A phenylalanine, set on a strand near several methionines and histidines, is the most distinctive residue of this site on a copper(I)-binding protein from Gammaproteobacteria. The binder is a helical minibinder of 77 residues. All structures and effects on binding described here come from computational prediction, not from laboratory measurement.

The target sequence is: MKYCSSLLGLALGLSSLSAFANVDLHDAYARAMPPSAPNSAAFMTLENTTSNNISLISATSPAAGKVELHSHVMHDGLMKMRQVKEIEVPANGKVVLEPGGLHVMFFDLASPMKEGNEVLLSLTFSDGSKINQNIPVKKIMMGKMHKHKSKDHH

The starting binder sequence is: LEEARKRILQIVEEGERKGENYEDIMHRVYKILREAMKEADEEDEEEREELYDLIDLVFKIYEKLEREEEEKEEEQQ

Modelled complex:
């Protein structure tokens, strides 16, 4: 009776307003890199809950001089990294940006991509909507394979 | 860009042969990569694609060297 959030007791309906994004960003992170590295990448899952195809058409970040959308394509047995103009997120579907596939590419890093930091990423979509979000900088988890197997006493 | 690729591979080969710290190897590699990025003609599609290939190579070199260093540290425990 007393704390019923009378401040904005209508929080019931207002809280649901946060569902107004047409494309949802999930599991986003930027790759940690050694000091002085001039490039990095960001990965994420984009989900489209609408009945229309929506494309990611550009990205920016104050952490980089230039940001591009990229993919890896197979050509004559070689995987090649190529810039793409957009990344389509299908109606009622999702697309995964991941190492070795589609990704956001950072050029001319303005500051080091240090693990534990955050980077502001701004995404613009074909329907005019935008996402602006700080994403974590993470290392790739490489050492776990060997540590998992070294259970013996040395 | 071909010359940058050759210099980068040479730096890695020599650094590994001499037992250099991988961070020092990567520092010199990144210097070469930065020079290539400044010299590449952004309007020339072939040069842009060659630059992307070089950048991808450098990512792979770093991943290899970092993995090898982590394995050495684990074996010394």
């Amino acid at each position: 009776m007393k704390y019923c959030s009378s401040l904005l007791g209508l929080a019931l309906g207002l809280s649901s307003l946060s569902a107004f994004a047409n494309v949802d960003l999930h599991d986003a992170y930027a790759r940690a890199m050694p000091p002085s590295a001039p490039n990095s990448a960001a990965f994420m899952t984009l989900e489209n809950t609408t009945s229309n195809n929506i494309s990611l058409i550009s990205a920016t970040s104050p952490a980089a001089g230039k940001v591009e959308l990229h993919s890896h394509v197979m050509h004559d047995g070689l995987m090649k990294m190529r810039q793409v103009k957009e990344i389509e997120v299908p109606a009622n579907g999702k697309v995964v940006l991941e190492p070795g596939g589609l990704h956001v590419m950072f050029f001319d890093l303005a500051s080091p991509m240090k693990e534990g930091n955050e980077v502001l990423l701004s995404l613009t979509f074909s329907d005019g909507s935008k996402i602006n979000q700080n994403i974590p900088v993470k290392k790739i988890m490489m050492g776990k394979m060997h540590k998992h197997k070294s259970k013996d006493h040395h | 860009l071909e010359e940058a690729r050759k210099r980068i591979l040479q730096i890695v080969e020599e650094g590994e042969r001499k037992g250099e710290n991988y961070e020092d190897i990567m520092h010199r590699v990144y210097k070469i990569l930065r020079e290539a990025m400044k010299e590449a003609d952004e309007e020339d599609e072939e040069e842009r694609e060659e630059l992307y290939d070089l950048i991808d190579l450098v990512f792979k070199i770093y991943e290899k060297l970092e993995r090898e260093e982590e394995e050495k540290e684990e074996e010394q425990q």

That phenylalanine is the target's Phe107. In the starting model, the binder's second helix lies along the target loop containing Pro34, Ser36, Ala37 and Pro38, while its third helix crosses the strands bearing Met81, Met105 and Phe107. Each round modifies the running best, initially the starting design, and is judged against it.

The first round makes E49N, and the variant is predicted to associate more readily than the running best. On the third helix, Asn49 rests against the target's Arg82 just as the glutamate did, so the local contacts do not explain the gain. Farther along, the binder's Glu66 acquires a salt bridge to the target's Lys139. The change is carried forward.

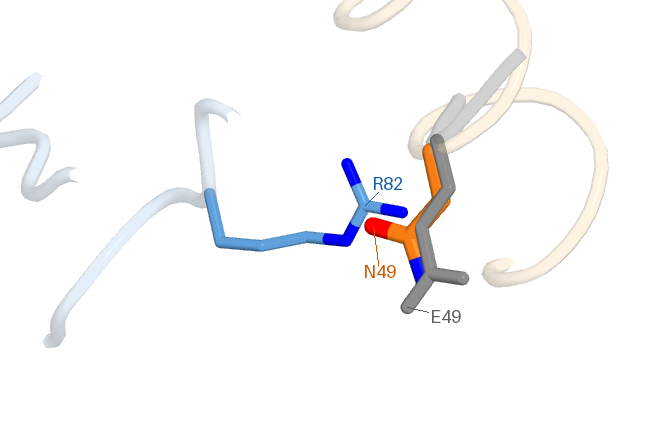
E49N beside the target's Arg82, with the old side chain in gray, the new one in orange and target residues in blue. Here and below, any dashes link polar atoms that lie close in one sampled model; the text goes by what most predictions agree on, which may be fewer bonds.

Following M37L, predicted affinity for the target decreases. The binder's Met37, on the second helix, touches the target's Pro38, Asn39 and Phe107, whereas leucine no longer reaches Asn39. Despite new contacts from the binder's Ile55 and Asp56, the longer, unbranched methionine seems the better fit, and it stays.

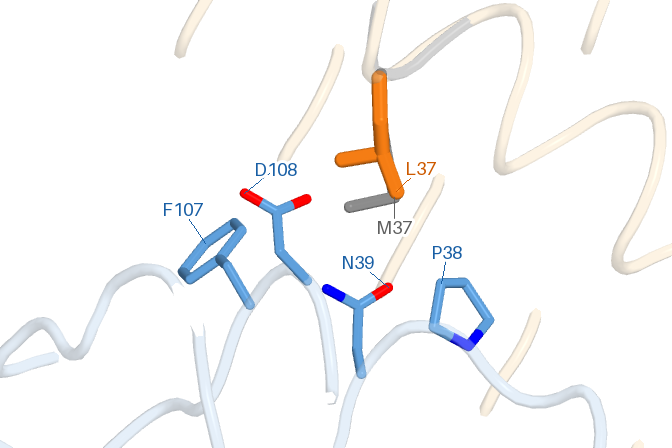
M37L with the target's Pro38, Asn39, Phe107 and Asp108.

Carrying E42D+I55M, the modelled complex appears far less stable than the running best. In the binder's loop, shortening Glu42 to aspartate breaks a salt bridge to the target's Lys66. On the third helix, Met55 keeps the target's Asn39 and Phe107 but exchanges Met81 for Met105, while the binder's Met37 and Phe59 both lose Asn39. Either the missing charge pair or the disturbed packing could be responsible, and neither change is kept.

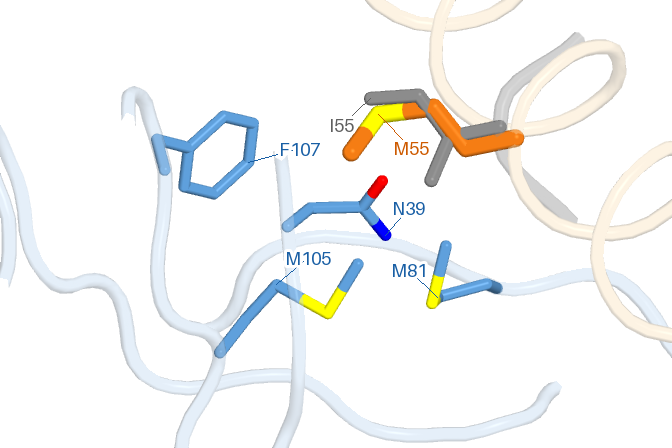
I55M among the target's Asn39, Met81, Met105 and Phe107.

E42R+F59Y is a predicted loss for binding. The binder's Arg42 finds a new salt-bridge partner in the target's Asp108, replacing Lys66. On the third helix, Tyr59 touches the target's Arg31 and Met33 but gives up Asn39, Ser40 and Met105, which the phenylalanine covered. The added hydroxyl may be hard to accommodate, although this round cannot separate the two changes. The pair is set aside.

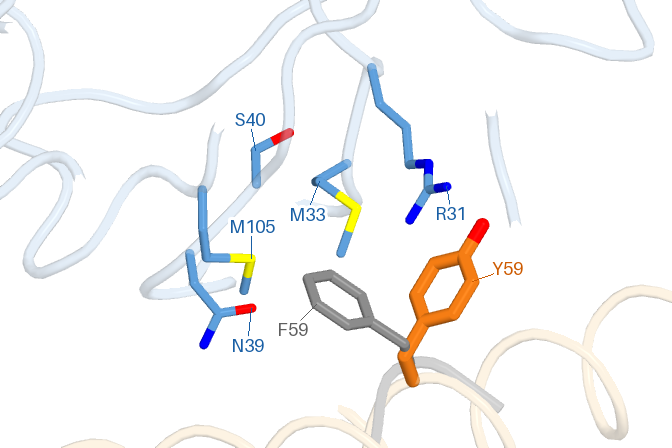
F59Y with the target's Arg31, Met33, Asn39, Ser40 and Met105.

For E66Y, the prediction is probably no real difference in affinity. Late in the third helix, the binder's Glu66 forms a salt bridge to the target's Lys139; tyrosine substitutes a hydrogen bond and also leans on the target's Met142. The exchange looks roughly even, and the running best stands.

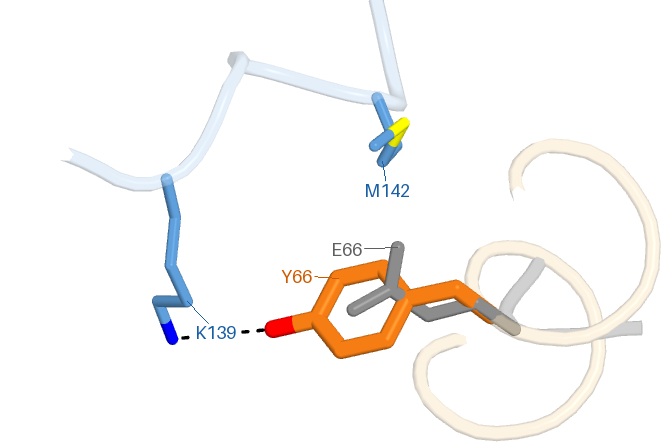
E66Y near the target's Lys139 and Met142.

The computed verdict on Y30V+Y52D is that it is strongly destabilizing. On the third helix, the binder's Tyr52 hydrogen-bonds to the target's Glu68 and Gln83 while lying against His70, Met81 and Phe107. Aspartate retains only Met81. On the second helix, Val30 keeps the target's Ser36 and Ala37 but loses Pro34 and Pro38. Removing Tyr52, which combines a broad ring with a well-placed hydroxyl, is a plausible cause, though not an isolated one. Both changes are dropped.

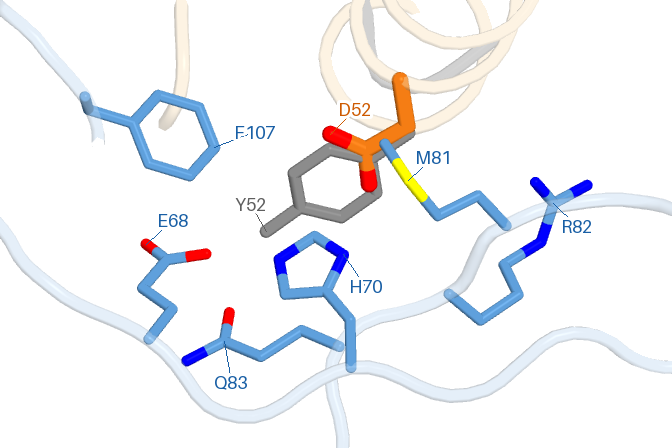
Y52D with the target's Glu68, His70, Met81, Arg82, Gln83 and Phe107.

The Y30D+E42R variant is predicted to associate more readily than the running best. The binder's Asp30 hydrogen-bonds to the target's Ser36 and the backbone of Ala37, where tyrosine offered only packing, and the binder's Met26 takes over the contact with Pro34. A small carboxylate is well suited to a loop presenting hydroxyl and backbone amide groups. The binder's Arg42 again pairs with the target's Asp108, while its Glu66 loses the bridge to Lys139. Credit cannot be divided, but the result suggests that F59Y was the liability in the earlier pairing with E42R. Both changes are carried forward.

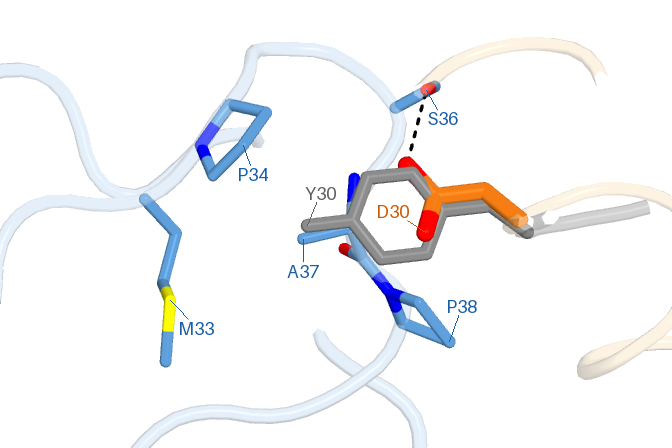
Y30D against the target's Met33, Pro34, Ser36, Ala37 and Pro38.

With Y62D+E66Y, predicted affinity increases over the running best. On the third helix, Tyr62 lay against the target's Met33, Pro34 and Ala37; aspartate keeps Met33 and forms salt bridges to both Arg31 and Lys139, although the binder's Glu63 loses its own bridge to Arg31. The binder's Tyr66 rests on Lys139, and its Tyr22 now hydrogen-bonds to that lysine and touches Pro34. Because E66Y alone made little difference in an earlier background, the gain may come from placing an acid between two basic residues, or from the combination. Both changes join the running best.

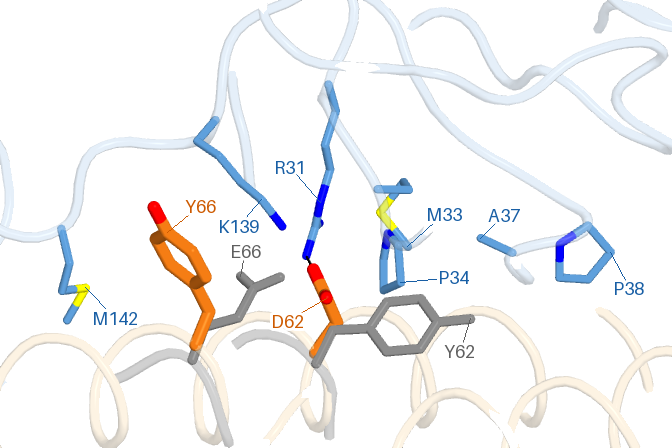
Y62D+E66Y with the target's Arg31, Met33, Pro34, Ala37, Pro38, Lys139 and Met142.

Carrying D56E, the modelled complex appears about as stable as the running best. Either acid at this third-helix position hydrogen-bonds to the target's His72, and glutamate trades packing against Met81 for a hydrogen bond to its backbone. The extra length brings no evident advantage, so Asp56 remains.

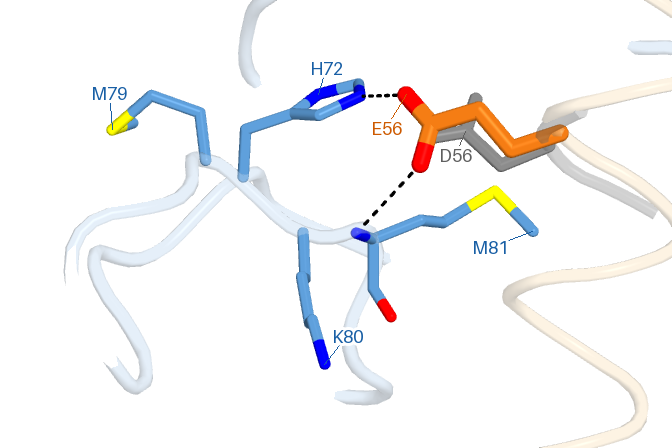
D56E near the target's His72, Met79, Lys80 and Met81.

L33K is a large predicted loss for binding. The binder's Leu33, on the second helix, sits against the target's Pro38. Lysine preserves that contact and even adds a hydrogen bond to Asn39, so the contacts alone do not account for the result. One possibility is that a charged group is costly to shield from water in a place suited to leucine. The change is discarded.

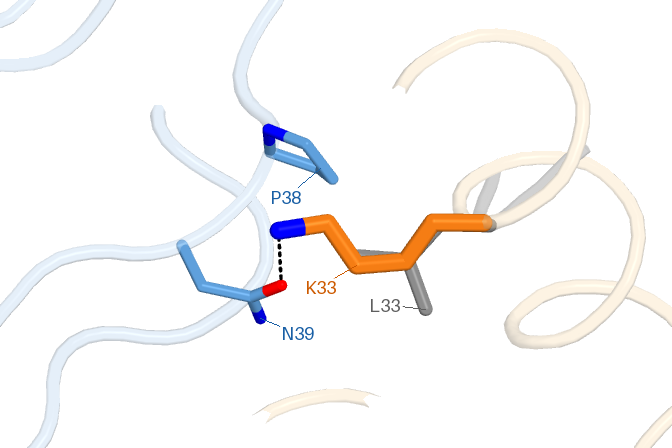
L33K beside the target's Pro38 and Asn39.

The prediction for N49P+D53E points to a loss in affinity. Both of these third-helix positions engage the target's Arg82 in the running best. Pro49 makes no lasting contact with the target, Glu53 moves its salt bridge to Lys80, and the binder's Tyr52 also parts from Arg82. Releasing that arginine may be the cost, and proline, which lacks a backbone amide hydrogen, may unsettle the helix. Neither change is retained.

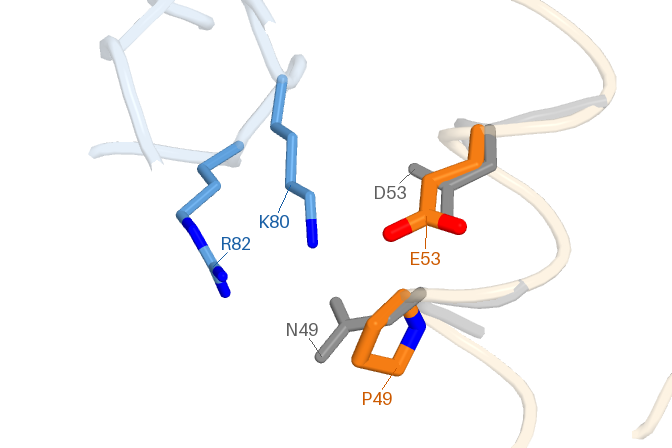
N49P+D53E with the target's Lys80 and Arg82.

M37Y+R42N is computed to be strongly destabilizing. The binder's Tyr37 keeps the target's Pro38 and Asn39, adding a contact with Phe107 and a hydrogen bond to Asn39. In the binder's loop, however, Asn42 forfeits the salt bridge to Asp108 and only grazes the target's Lys66. The lost bridge, the bulk of the ring, or both may outweigh the added contacts. The running best is unchanged.

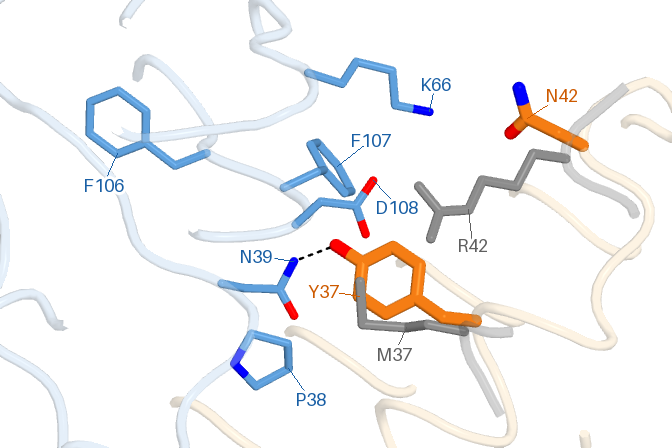
M37Y+R42N with the target's Pro38, Asn39, Lys66, Phe106, Phe107 and Asp108.

The E63A+R67Y variant is expected to associate about as readily as the running best. The binder's Glu63 is by now marginal to the interface, and alanine is equally so. Tyr67 keeps the arginine's contact with the target's Met142 and adds a hydrogen bond to the backbone of Ile140. This outer stretch of the third helix seems permissive, but the pair is not adopted.

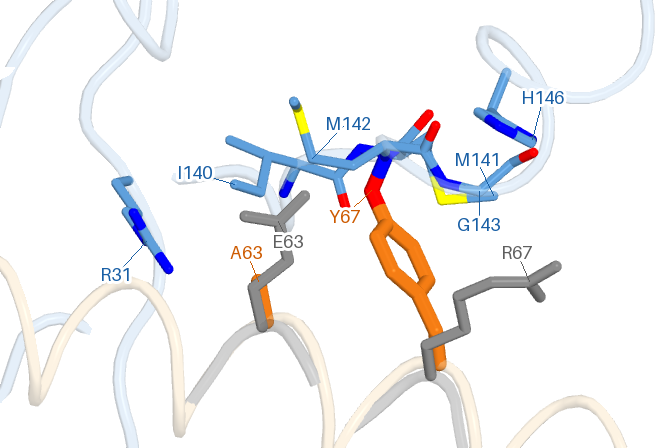
E63A+R67Y near the target's Arg31, Ile140, Met141, Met142, Gly143 and His146.

Following F59D, predicted affinity decreases sharply. The binder's Phe59 spreads across the target's Arg31, Met33, Asn39, Ser40 and Met105. Aspartate replaces all of this with a salt bridge to Arg31, and the binder's Asp62 loses its contact with Met33. A charge pair apparently cannot make up for leaving the methionines uncovered, so the phenylalanine stays.

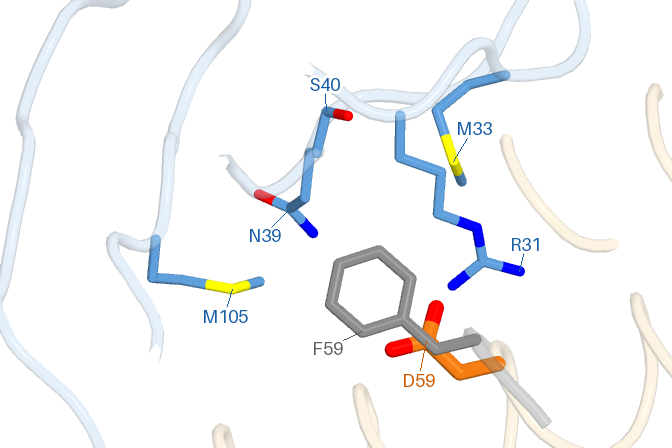
F59D among the target's Arg31, Met33, Asn39, Ser40 and Met105.

Carrying R67Q, the complex is modelled to be about as stable as the running best. The binder's Gln67 leaves the target's Met142 and merely brushes Gly143, which suggests that the arginine's contact contributes little. The change is not taken up.

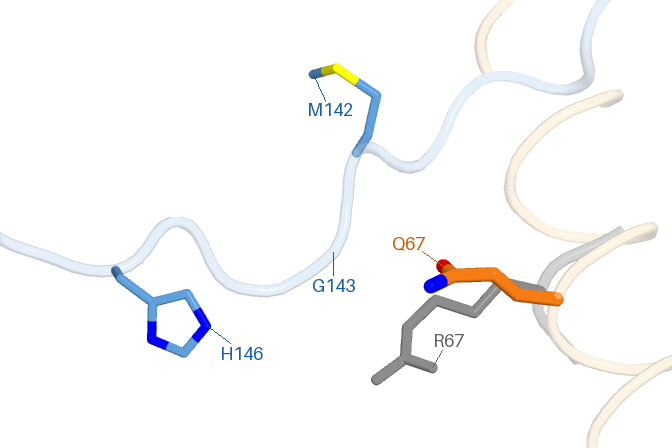
R67Q near the target's Met142, Gly143 and His146.

F59L is predicted to be roughly neutral for binding. The binder's Leu59 still packs against the target's Arg31, Met33 and Met105, and its backbone keeps a hydrogen bond to Arg31. Contacts with Asn39 and Ser40 disappear, as does the bridge from the binder's Asp62 to Lys139, at little apparent cost. Read alongside tyrosine and aspartate, which both lose Met105, leucine suggests that nonpolar coverage of the methionines matters more than an aromatic ring. Phe59 is retained.

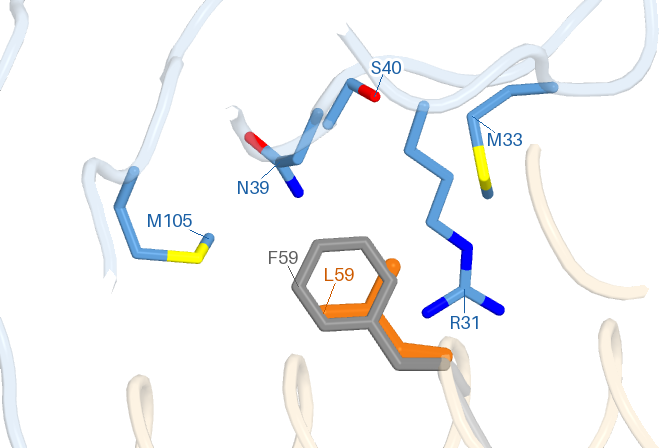
F59L with the target's Arg31, Met33, Asn39, Ser40 and Met105.

For Y22V+M37L, the prediction is a large loss in affinity. On the second helix, Val22 reaches neither of the tyrosine's target partners, Pro34 and Lys139, and the binder's Asp62 and Tyr66 also lose hold of that lysine. Leu37 again fails to touch the target's Asn39. M37L was unfavorable alone in an earlier background, and the steeper fall here suggests that Tyr22 helps organize the contacts around Lys139. Both changes are rejected.

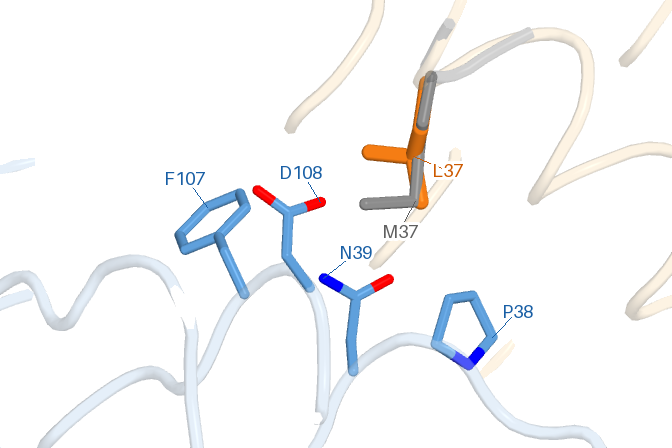
M37L with the target's Pro38, Asn39, Phe107 and Asp108.

The computed verdict on D56L is that it is approximately neutral. The binder's Leu56 packs against the target's His72 and Lys80, giving up the hydrogen bond to His72 and the contact with Met81, while the binder's Tyr52 loses its hydrogen bond to Gln83. As with glutamate, the position appears tolerant, here accepting packing in place of a polar bond. Asp56 is kept.

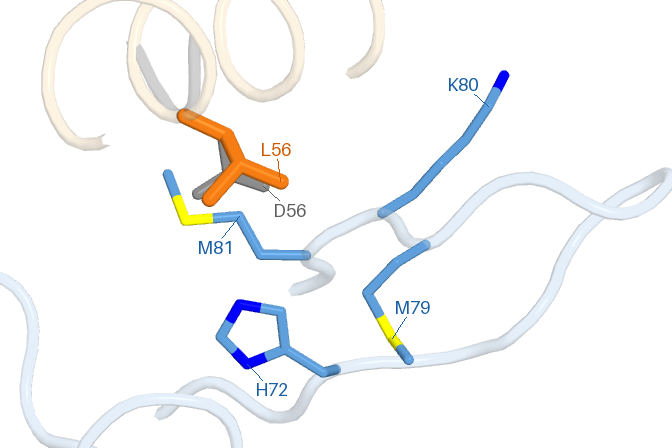
D56L near the target's His72, Met79, Lys80 and Met81.

The best design overall is the one reached in the eighth round, carrying Y30D+E42R+E49N+Y62D+E66Y. It is predicted to bind far better than the starting design, and its interface is modelled with confidence.

Its sequence is: LEEARKRILQIVEEGERKGENYEDIMHRVDKILREAMKEADREDEEERNELYDLIDLVFKIDEKLYREEEEKEEEQQ

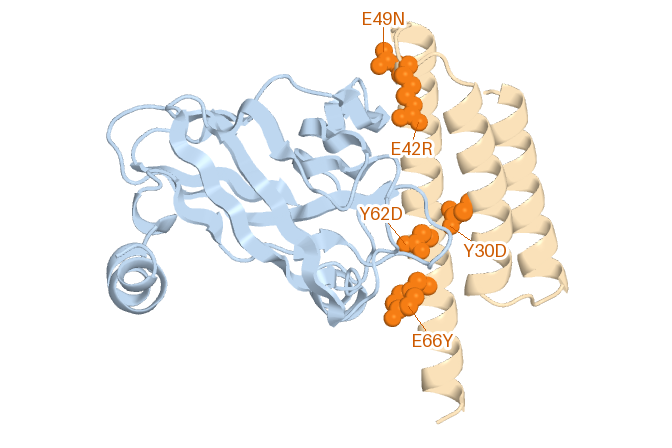
The whole final complex, with the target in pale blue, the binder in pale orange and side chains that differ from the start as orange spheres.

For this target, the predictions favor a largely nonpolar center surrounded by well-placed polar partners. The clearest preferences, from single changes, are for phenylalanine or leucine at binder position 59, over the target's Met33 and Met105; leucine rather than lysine at 33, against Pro38; methionine rather than leucine at 37, reaching Asn39; and asparagine rather than glutamate at 49, beside Arg82. Paired changes lend less direct support to keeping the binder's Tyr52 and Ile55 against the target's Met81 and Phe107, with the tyrosine hydroxyl directed at Glu68 and Gln83.

Around that center, again on the evidence of pairs, the models favor binder aspartates at 30 for the target's Ser36 and Ala37, at 53 for Arg82, and at 62 between Arg31 and Lys139. They also favor the binder's Arg42 opposite Asp108 and its Tyr22 beside Lys139. Binder positions 56, 63, 66 and 67 appear to tolerate the alternatives tried. The predictions argue against placing a charge at 33 or 59 and, less certainly, against tyrosine at 37 or 59, proline at 49, or small replacements for Tyr22 and Tyr52. A new hydrogen bond or salt bridge is not expected to help if it costs the nonpolar character of the center.